# Nanobody substitutions at the surface of a Tessaracoccus monooxygenase

The surface covered by this nanobody consisted of neighboring helices, the loops beside them and a few strand residues of the antibiotic biosynthesis monooxygenase from Tessaracoccus antarcticus. It offered hydrophobic side chains, charged groups and exposed backbone.

Target sequence: MDHMGQRIMGVVTAHVAPEREEEFLAGIREILAGEKPDGFLRYEVLRGRDGLWLIHSVWRDREAMSALRAQGKTPAALMLLDRVGATHSHDLFTIEVST

Starting nanobody: QVQLVESGGGLVQPGGSLRLSCAASGSTSRVLPMGWYRQAPGKQRELVAHIPASGVTHYADSVKGRFTISRDNAKNTVYLQMNSLKPEDTAVYYCNEVRISGGGGLFGYAYAEDSWGQGTQVTVSS

Co-folded model of the target and the binder:
Amino acid sequence: MDHMGQRIMGVVTAHVAPEREEEFLAGIREILAGEKPDGFLRYEVLRGRDGLWLIHSVWRDREAMSALRAQGKTPAALMLLDRVGATHSHDLFTIEVST
Amino acid sequence: QVQLVESGGGLVQPGGSLRLSCAASGSTSRVLPMGWYRQAPGKQRELVAHIPASGVTHYADSVKGRFTISRDNAKNTVYLQMNSLKPEDTAVYYCNEVRISGGGGLFGYAYAEDSWGQGTQVTVSS
């Protein structure tokens, strides 16, 4: 029981040029506007310094986060980041401690 | 599936103007900004302009001040007004729409589907 259902955080790190930030945010809002999947808990879109942006997504467990992938389809977030010319990376974390 | 129909291309002398139209058929509630791309012979397709549903348009540096993108939301049509045309603007111009499908979220729940028109030729002869 100790490892089943541990929450997962996905993190997208992006650098977005100031003149592209409105387009980026509008796209992010469109991506997030759809029906939430089972097991989704929350998103946070964070503005940092010097064009840095973080997008956090929290899921009930790894299975919930991985449940649906469209074969041969581009994730909408990747398409958006490429279209606004943002450099980006993606990481997954297990949430070990939370209050 | 969305169908995109471009029109307005043609042959024009340097310094001339053309207005391209892109009509999108089909209804969708979630889209990324529509845009125009162009491809010259032997070159990769490049961005010309994007127009979001709201907010600021974006132009490639090579066309700023000469081209204007606009949108008629009622007709679901995007326009590209091209002024002060140069021989280097010669290309096939493609309209693009990106539809977001699936659920709301990152990491494989929302996916993008590109729709491209067949293209319209713009030729600027010196």

Residues are numbered sequentially along each chain, without an antibody numbering scheme. All structures and effects on binding described here were computed, not measured in a laboratory.

In the starting model, the nanobody's first two binding loops, CDR1 and CDR2, lay against target Arg20, Glu23, Gly27 and Arg83, while its long CDR3 reached Glu35, Tyr43 and Ala76. Each design was made from the best sequence so far, called the current lead.

## S29N + Y111L + A112Y

With S29N + Y111L + A112Y, predicted affinity decreased greatly from that of the starting nanobody. Binder Ser29 had no steady contact, but Tyr111 had rested on target Ala70 and Lys73, and Ala112 had fitted against target Ala76 and Met79 while forming a backbone hydrogen bond with Thr74. Tyrosine may have been too bulky at 112, although the variant could not be placed reliably enough to tell.

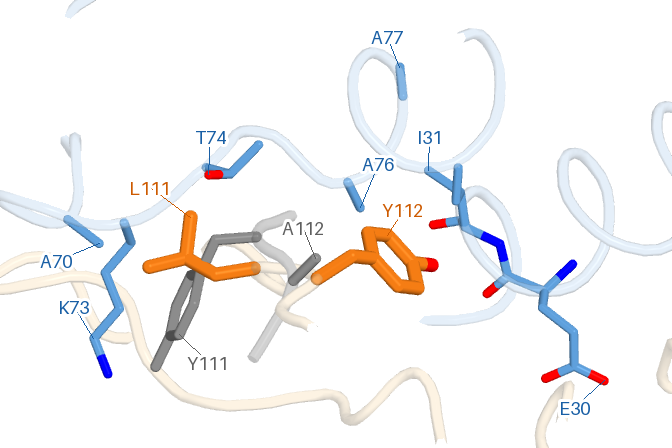
Y111L + A112Y superimposed on the earlier pose near target Lys73, Thr74 and Ala76, with old side chains gray, new ones orange and target residues blue. In every panel, a dashed line is a polar contact in that particular model; only those that persist from model to model count as bonds in the text.

## P52F + Y109D

The calculation strongly disfavored P52F + Y109D. Binder Pro52 had made no lasting contact, whereas Tyr109 had lain against target Pro37, Trp59 and Met65 and hydrogen-bonded to the Ala64 backbone. Exchanging that ring for a charge might have been costly here, but the binding geometry was too uncertain to blame either substitution.

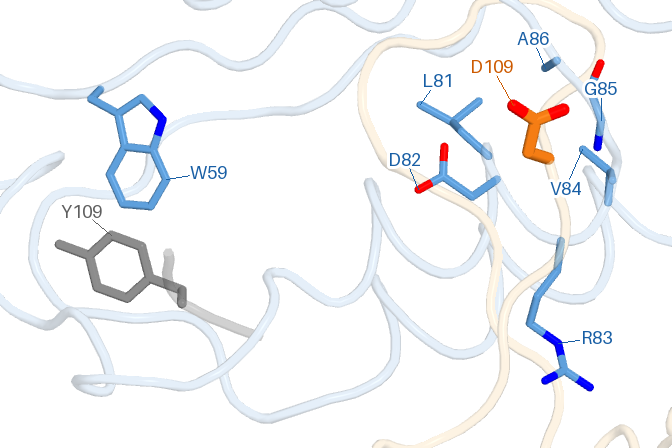
Y109D overlaid on the earlier pose, with target Trp59, Leu81 and Arg83.

## P52F + D114E

P52F + D114E increased predicted affinity greatly and became the current lead. In CDR2, Phe52 covered target Glu23, Gly27 and Leu80, which proline had not engaged. Glycine leaves room on a helix face, plausibly suiting a flat ring. In CDR3, Asp114 had only grazed target Met79, while glutamate, one methylene longer, formed a salt bridge with target Arg83. Either gain could have contributed, and both substitutions were carried forward.

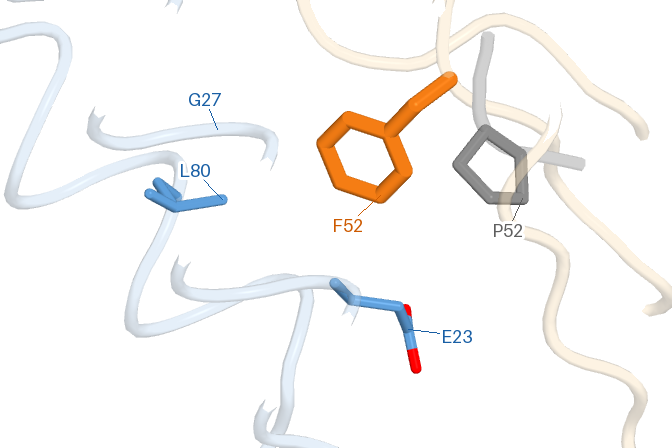
P52F with target Glu23, Gly27 and Leu80.

## L32I + G104P + G108L

Predicted affinity was lower for L32I + G104P + G108L than for the current lead. Binder Ile32 added a contact with target Leu80, and Leu108 reached target Tyr43 and Ala77. However, the backbone hydrogen bonds from binder Gly104 to target Glu35 and Tyr43 disappeared. Proline lacks an amide hydrogen and restricts the backbone, so lost bonding may have outweighed the added packing.

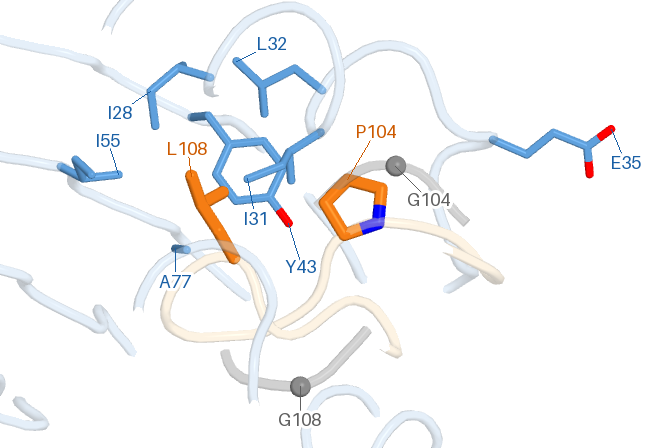
G104P + G108L with target Glu35, Tyr43 and Ala77.

## V56H + E114D

V56H + E114D brought a large decrease in predicted affinity. Binder Val56 had touched target Glu22, Glu23 and Ala26, and Glu114 had paired with target Arg83. Returning to the shorter aspartate probably sacrificed that salt bridge, though no dependable model of the complex emerged to confirm it.

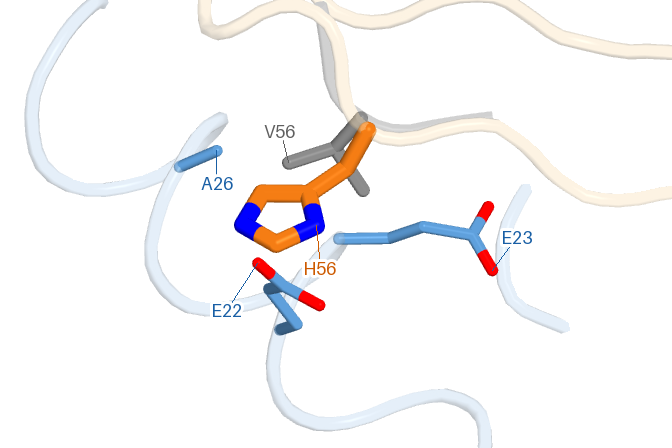
V56H superimposed on the earlier pose beside target Glu22, Glu23 and Ala26.

## V56H + G103R

V56H + G103R was disfavored by the calculation. Binder His56 retained target Glu22 and Glu23 but lost Ala26. Arg103, replacing a glycine that made only glancing contacts, formed a salt bridge with target Glu35 and leaned on Pro37. Meanwhile, binder Ile100, Gly105 and Phe107 each lost an interaction, suggesting that the new charge pair came at a cost to the fit of CDR3.

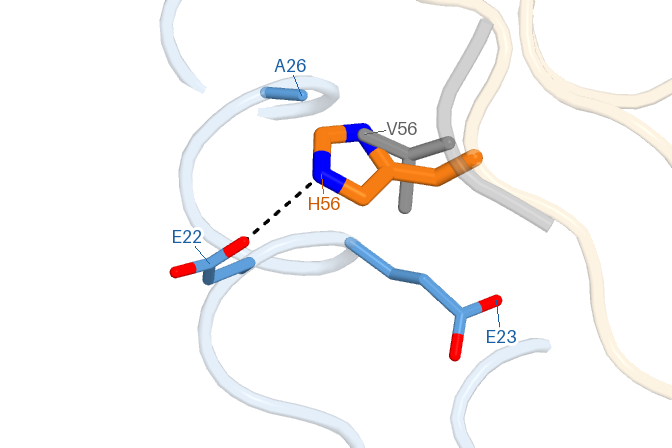
V56H with target Glu22, Glu23 and Ala26.

## V56T + L106R

Predicted affinity decreased with V56T + L106R. Binder Thr56, like histidine before it, lost target Ala26. Leu106 had nestled against target Ile55, with its backbone bonded to Tyr43, whereas arginine merely brushed target Asp38. Neighboring binder Gly104 and Gly105 also lost backbone bonds, as might be expected if a charged side chain had drawn the loop away from a hydrophobic site.

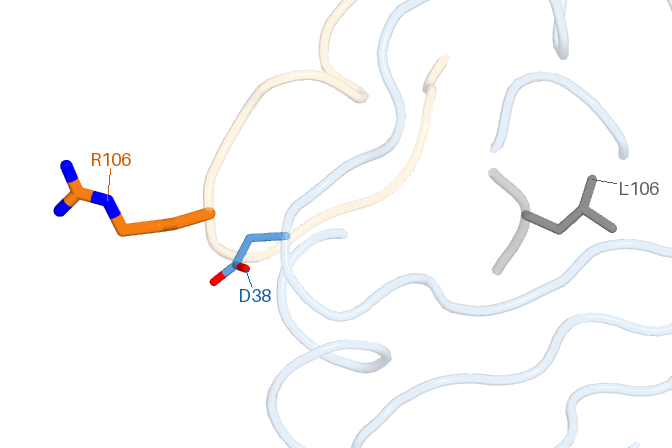
L106R near target Asp38, with the old binder laid onto the new pose.

## R30I + V31F + Y109F

For R30I + V31F + Y109F, predicted affinity was much lower. Binder Arg30 had hydrogen-bonded to the backbone of target Glu30 and Ile31, which an isoleucine side chain cannot do. Binder Phe31 stayed as peripheral as valine, and Phe109 kept target Trp59 but lost Pro37 and Leu68. The added hydrophobicity apparently supplied nothing to replace the missing interactions.

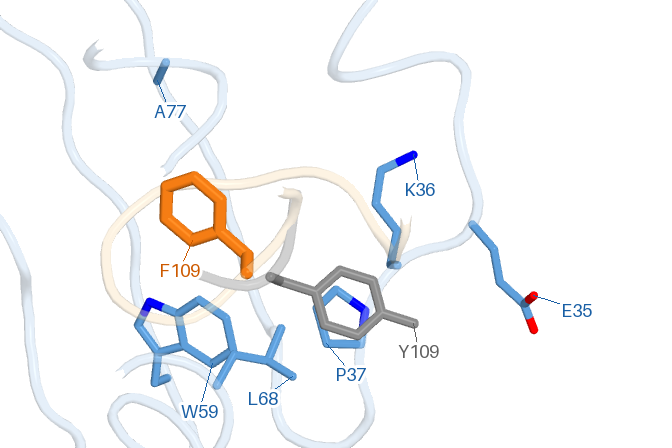
Y109F with target Pro37, Trp59 and Leu68.

## V31P + G108R

V31P + G108R was heavily disfavored by the calculation. Binder Pro31 gave up only a marginal contact, but Arg108 put a positive charge close to target Arg69, where glycine had carried none. Repulsion was a plausible cause, although proline could also have distorted CDR1. Losses elsewhere included the contact between binder Phe52 and target Leu80.

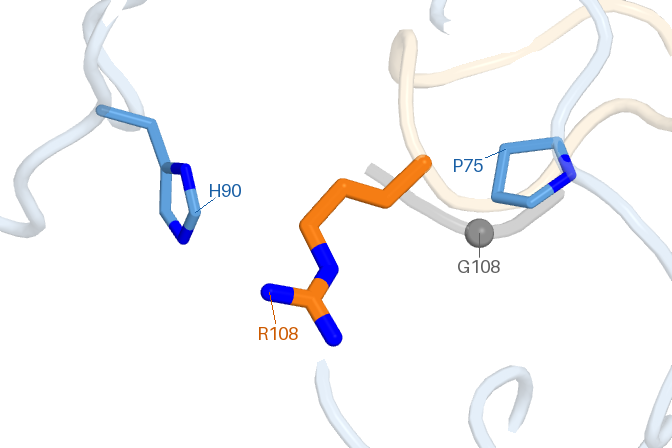
G108R with target Pro75 and His90.

## V98I + G104S + Y109D

Predicted affinity was higher with V98I + G104S + Y109D, and all three substitutions passed into the current lead. Binder Ile98 kept valine's contact with target Met79 and extended to Arg83. Ser104 preserved the backbone pairing with target Glu35 and, although the Tyr43 bond was lost, touched target Leu32 and Gly34 and hydrogen-bonded to the backbone of Gly34, Glu35 and Lys36. A small hydroxyl group seemed well matched to this loop.

Binder Asp109 kept target Pro37 and Leu68 but lost Trp59. Since Y109D had also appeared in a strongly disfavored design, it may simply have been tolerated alongside its new partners.

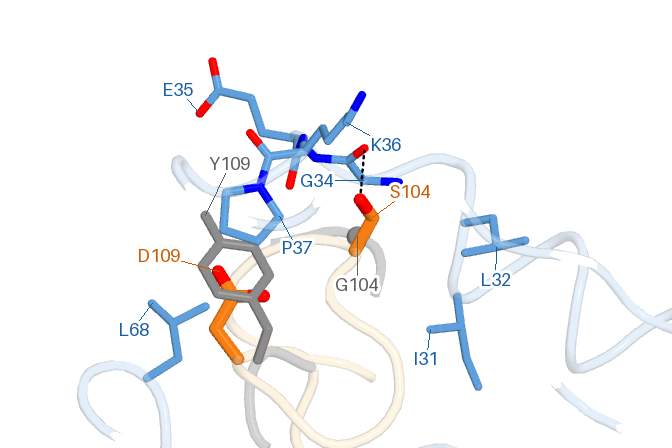
G104S + Y109D with target Gly34, Glu35, Lys36, Pro37 and Leu68.

## S29F + M34R + A53P

S29F + M34R + A53P lowered predicted affinity. Binder positions 29 and 34 made no stable target contact before or after, while Pro53 pressed more closely on target Glu30 than alanine had. The cost may have been indirect, because binder Leu32 lost target Ala76 and Leu80, and binder Arg30 lost target Ala33.

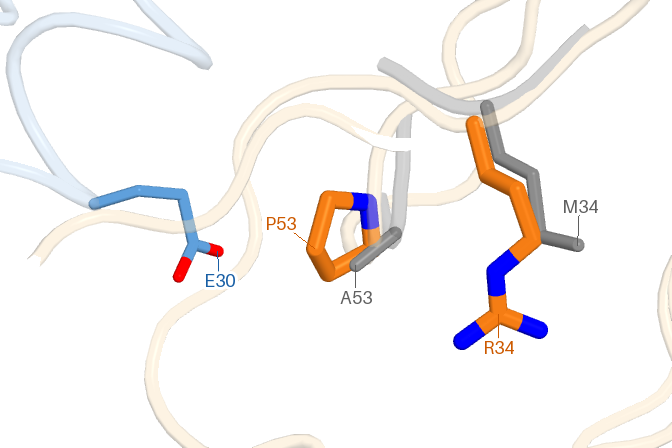
A53P + M34R with target Glu30.

## L32M + V56N

Predicted affinity fell sharply with L32M + V56N. Binder Leu32 had bridged two target helices through Gly27, Ile31, Ala76 and Leu80. Methionine gained Met79 but relinquished Ile31 and Ala76, while binder Asn56 kept target Glu22 and lost Glu23. The original branched, nonpolar side chains probably fitted better, though their contributions could not be separated.

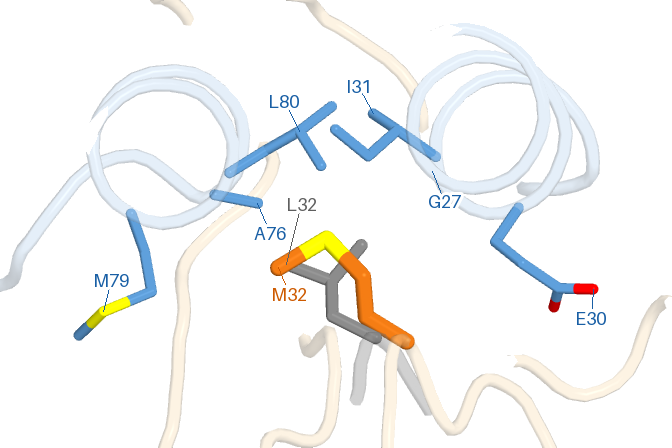
L32M with target Gly27, Ile31, Ala76, Met79 and Leu80.

## V31P + G108W + E114L

The design V31P + G108W + E114L had a far lower predicted affinity and no trustworthy placement on the target. Leucine could not reproduce the salt bridge from binder Glu114 to target Arg83. Binder Val31 and Gly108 had made only faint contacts, but proline and tryptophan might have strained or crowded their loops.

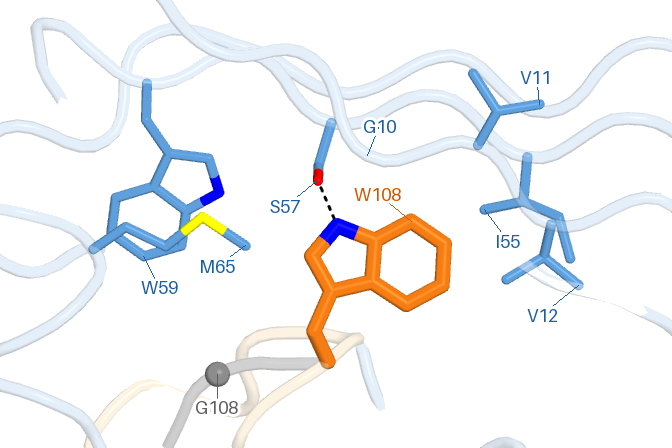
G108W with target Val12, Ile55 and Trp59.

## H58Q + S104Q + Y111L

The calculation disfavored H58Q + S104Q + Y111L by a wide margin. All three original binder residues had formed hydrogen bonds: His58 with target Arg20, Ser104 with the target loop around Glu35, and Tyr111 with the backbone of target Leu68 and Ala70. Several anchors may have been disturbed at once, but the new contacts could not be established.

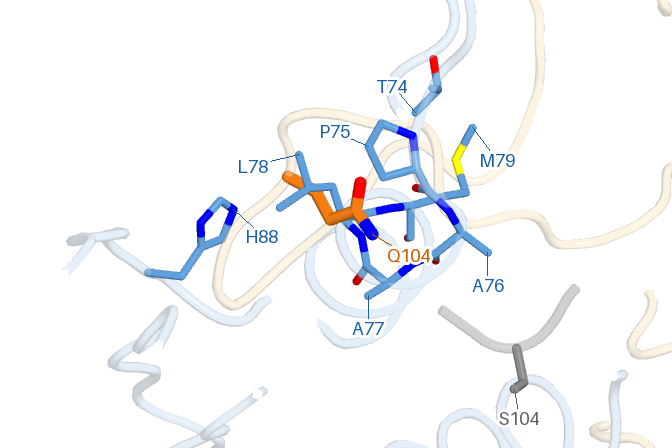
S104Q overlaid on the earlier pose, with target Thr74, Pro75 and Ala76.

## F52W + I100N + D109L

F52W + I100N + D109L decreased predicted affinity substantially. Binder Trp52 gained a hydrogen bond to target Glu23 but lost Ala26. Ile100 had sat against target Glu30, Ile31 and Ala76, which asparagine scarcely reached, and Leu109 lost aspartate's contacts with target Pro37 and Leu68. A polar amide at the largely hydrophobic site around position 100 was one likely liability.

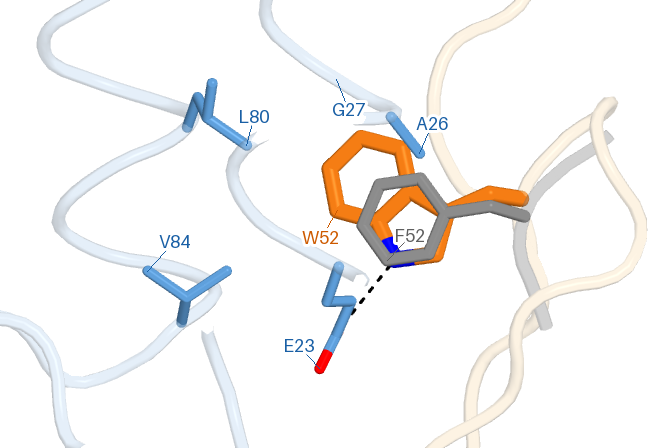
F52W with target Glu23, Ala26, Gly27 and Leu80.

## S54L + S104K + A112N

With S54L + S104K + A112N, predicted affinity was far below that of the current lead. Binder Ser54 had only skimmed target Ala26, but Ser104 and Ala112 had paired backbone to backbone with target Glu35 and Thr74, respectively. Larger side chains may have prevented such a close approach, a tentative reading because the variant's orientation was unresolved.

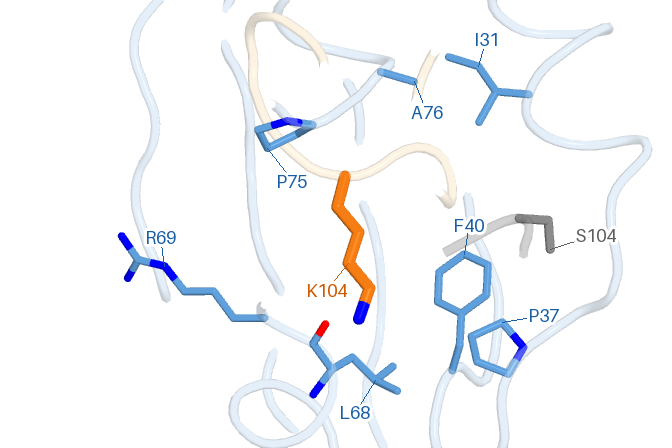
S104K superimposed on the earlier pose, with target Pro37, Phe40 and Leu68.

## V31N + F52H + H58D

V31N + F52H + H58D produced a steep decrease in predicted affinity. Binder Val31 had been peripheral, but Phe52 had covered target Glu23, Ala26, Gly27 and Leu80, and His58 had contacted target Arg20 and Glu23. Histidine at 52 offered less hydrophobic surface, and Asp58 might have repelled Glu23. Without a reliable bound structure, neither explanation could be checked.

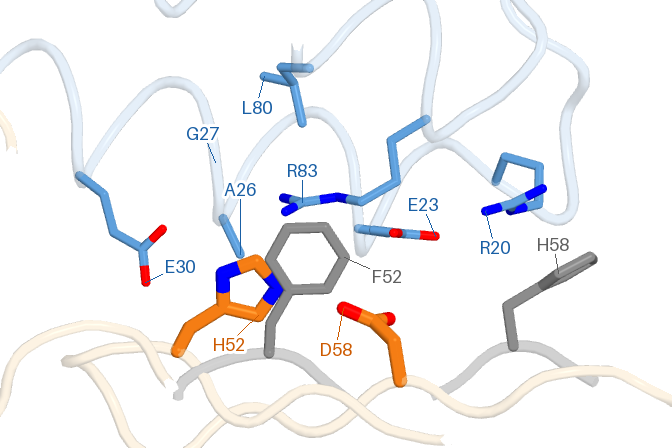
F52H + H58D with target Arg20, Glu23, Gly27 and Leu80.

## What this target wants from a binder

The best design carried P52F + V98I + G104S + Y109D + D114E. Its interface was modeled with confidence, and its predicted affinity was much higher than that of the starting nanobody.

Final sequence: QVQLVESGGGLVQPGGSLRLSCAASGSTSRVLPMGWYRQAPGKQRELVAHIFASGVTHYADSVKGRFTISRDNAKNTVYLQMNSLKPEDTAVYYCNEIRISGGSGLFGDAYAEESWGQGTQVTVSS

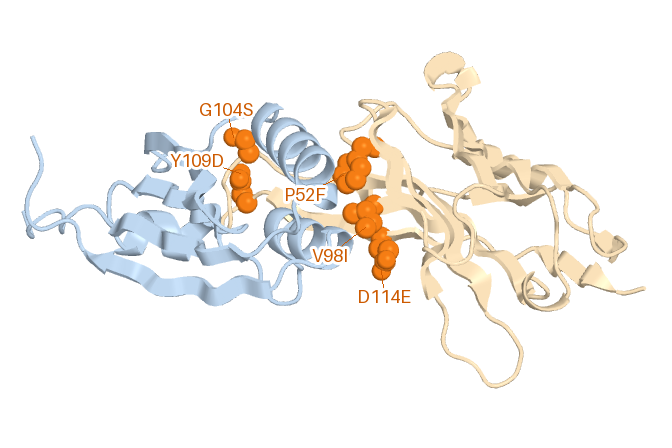
The whole final complex, with the target pale blue, the binder pale orange and side chains that differ from the start as orange spheres.

The predictions favored hydrophobic coverage of the target helices: a phenyl ring at binder position 52 over target Gly27 and Leu80, and branched aliphatic side chains at binder positions 32, 56, 98 and 100. Binder Leu106 and Phe107 extended this packing to target Tyr43 and Val12. The favored polar contacts joined binder Glu114 to target Arg83 and binder His58 to target Arg20. Exposed target backbone was met by binder Arg30 and Tyr111 and by the small residues Ser104, Ala110 and Ala112.

The predictions disfavored designs with proline or long side chains at binder position 104, bulk at 108 or 112, polar residues at 100 or 106, or positive charge beside target Arg69. Because every design combined substitutions, these preferences remained inferences. Overall, the calculation favored new contacts that left most of the existing packing and backbone bonding in place.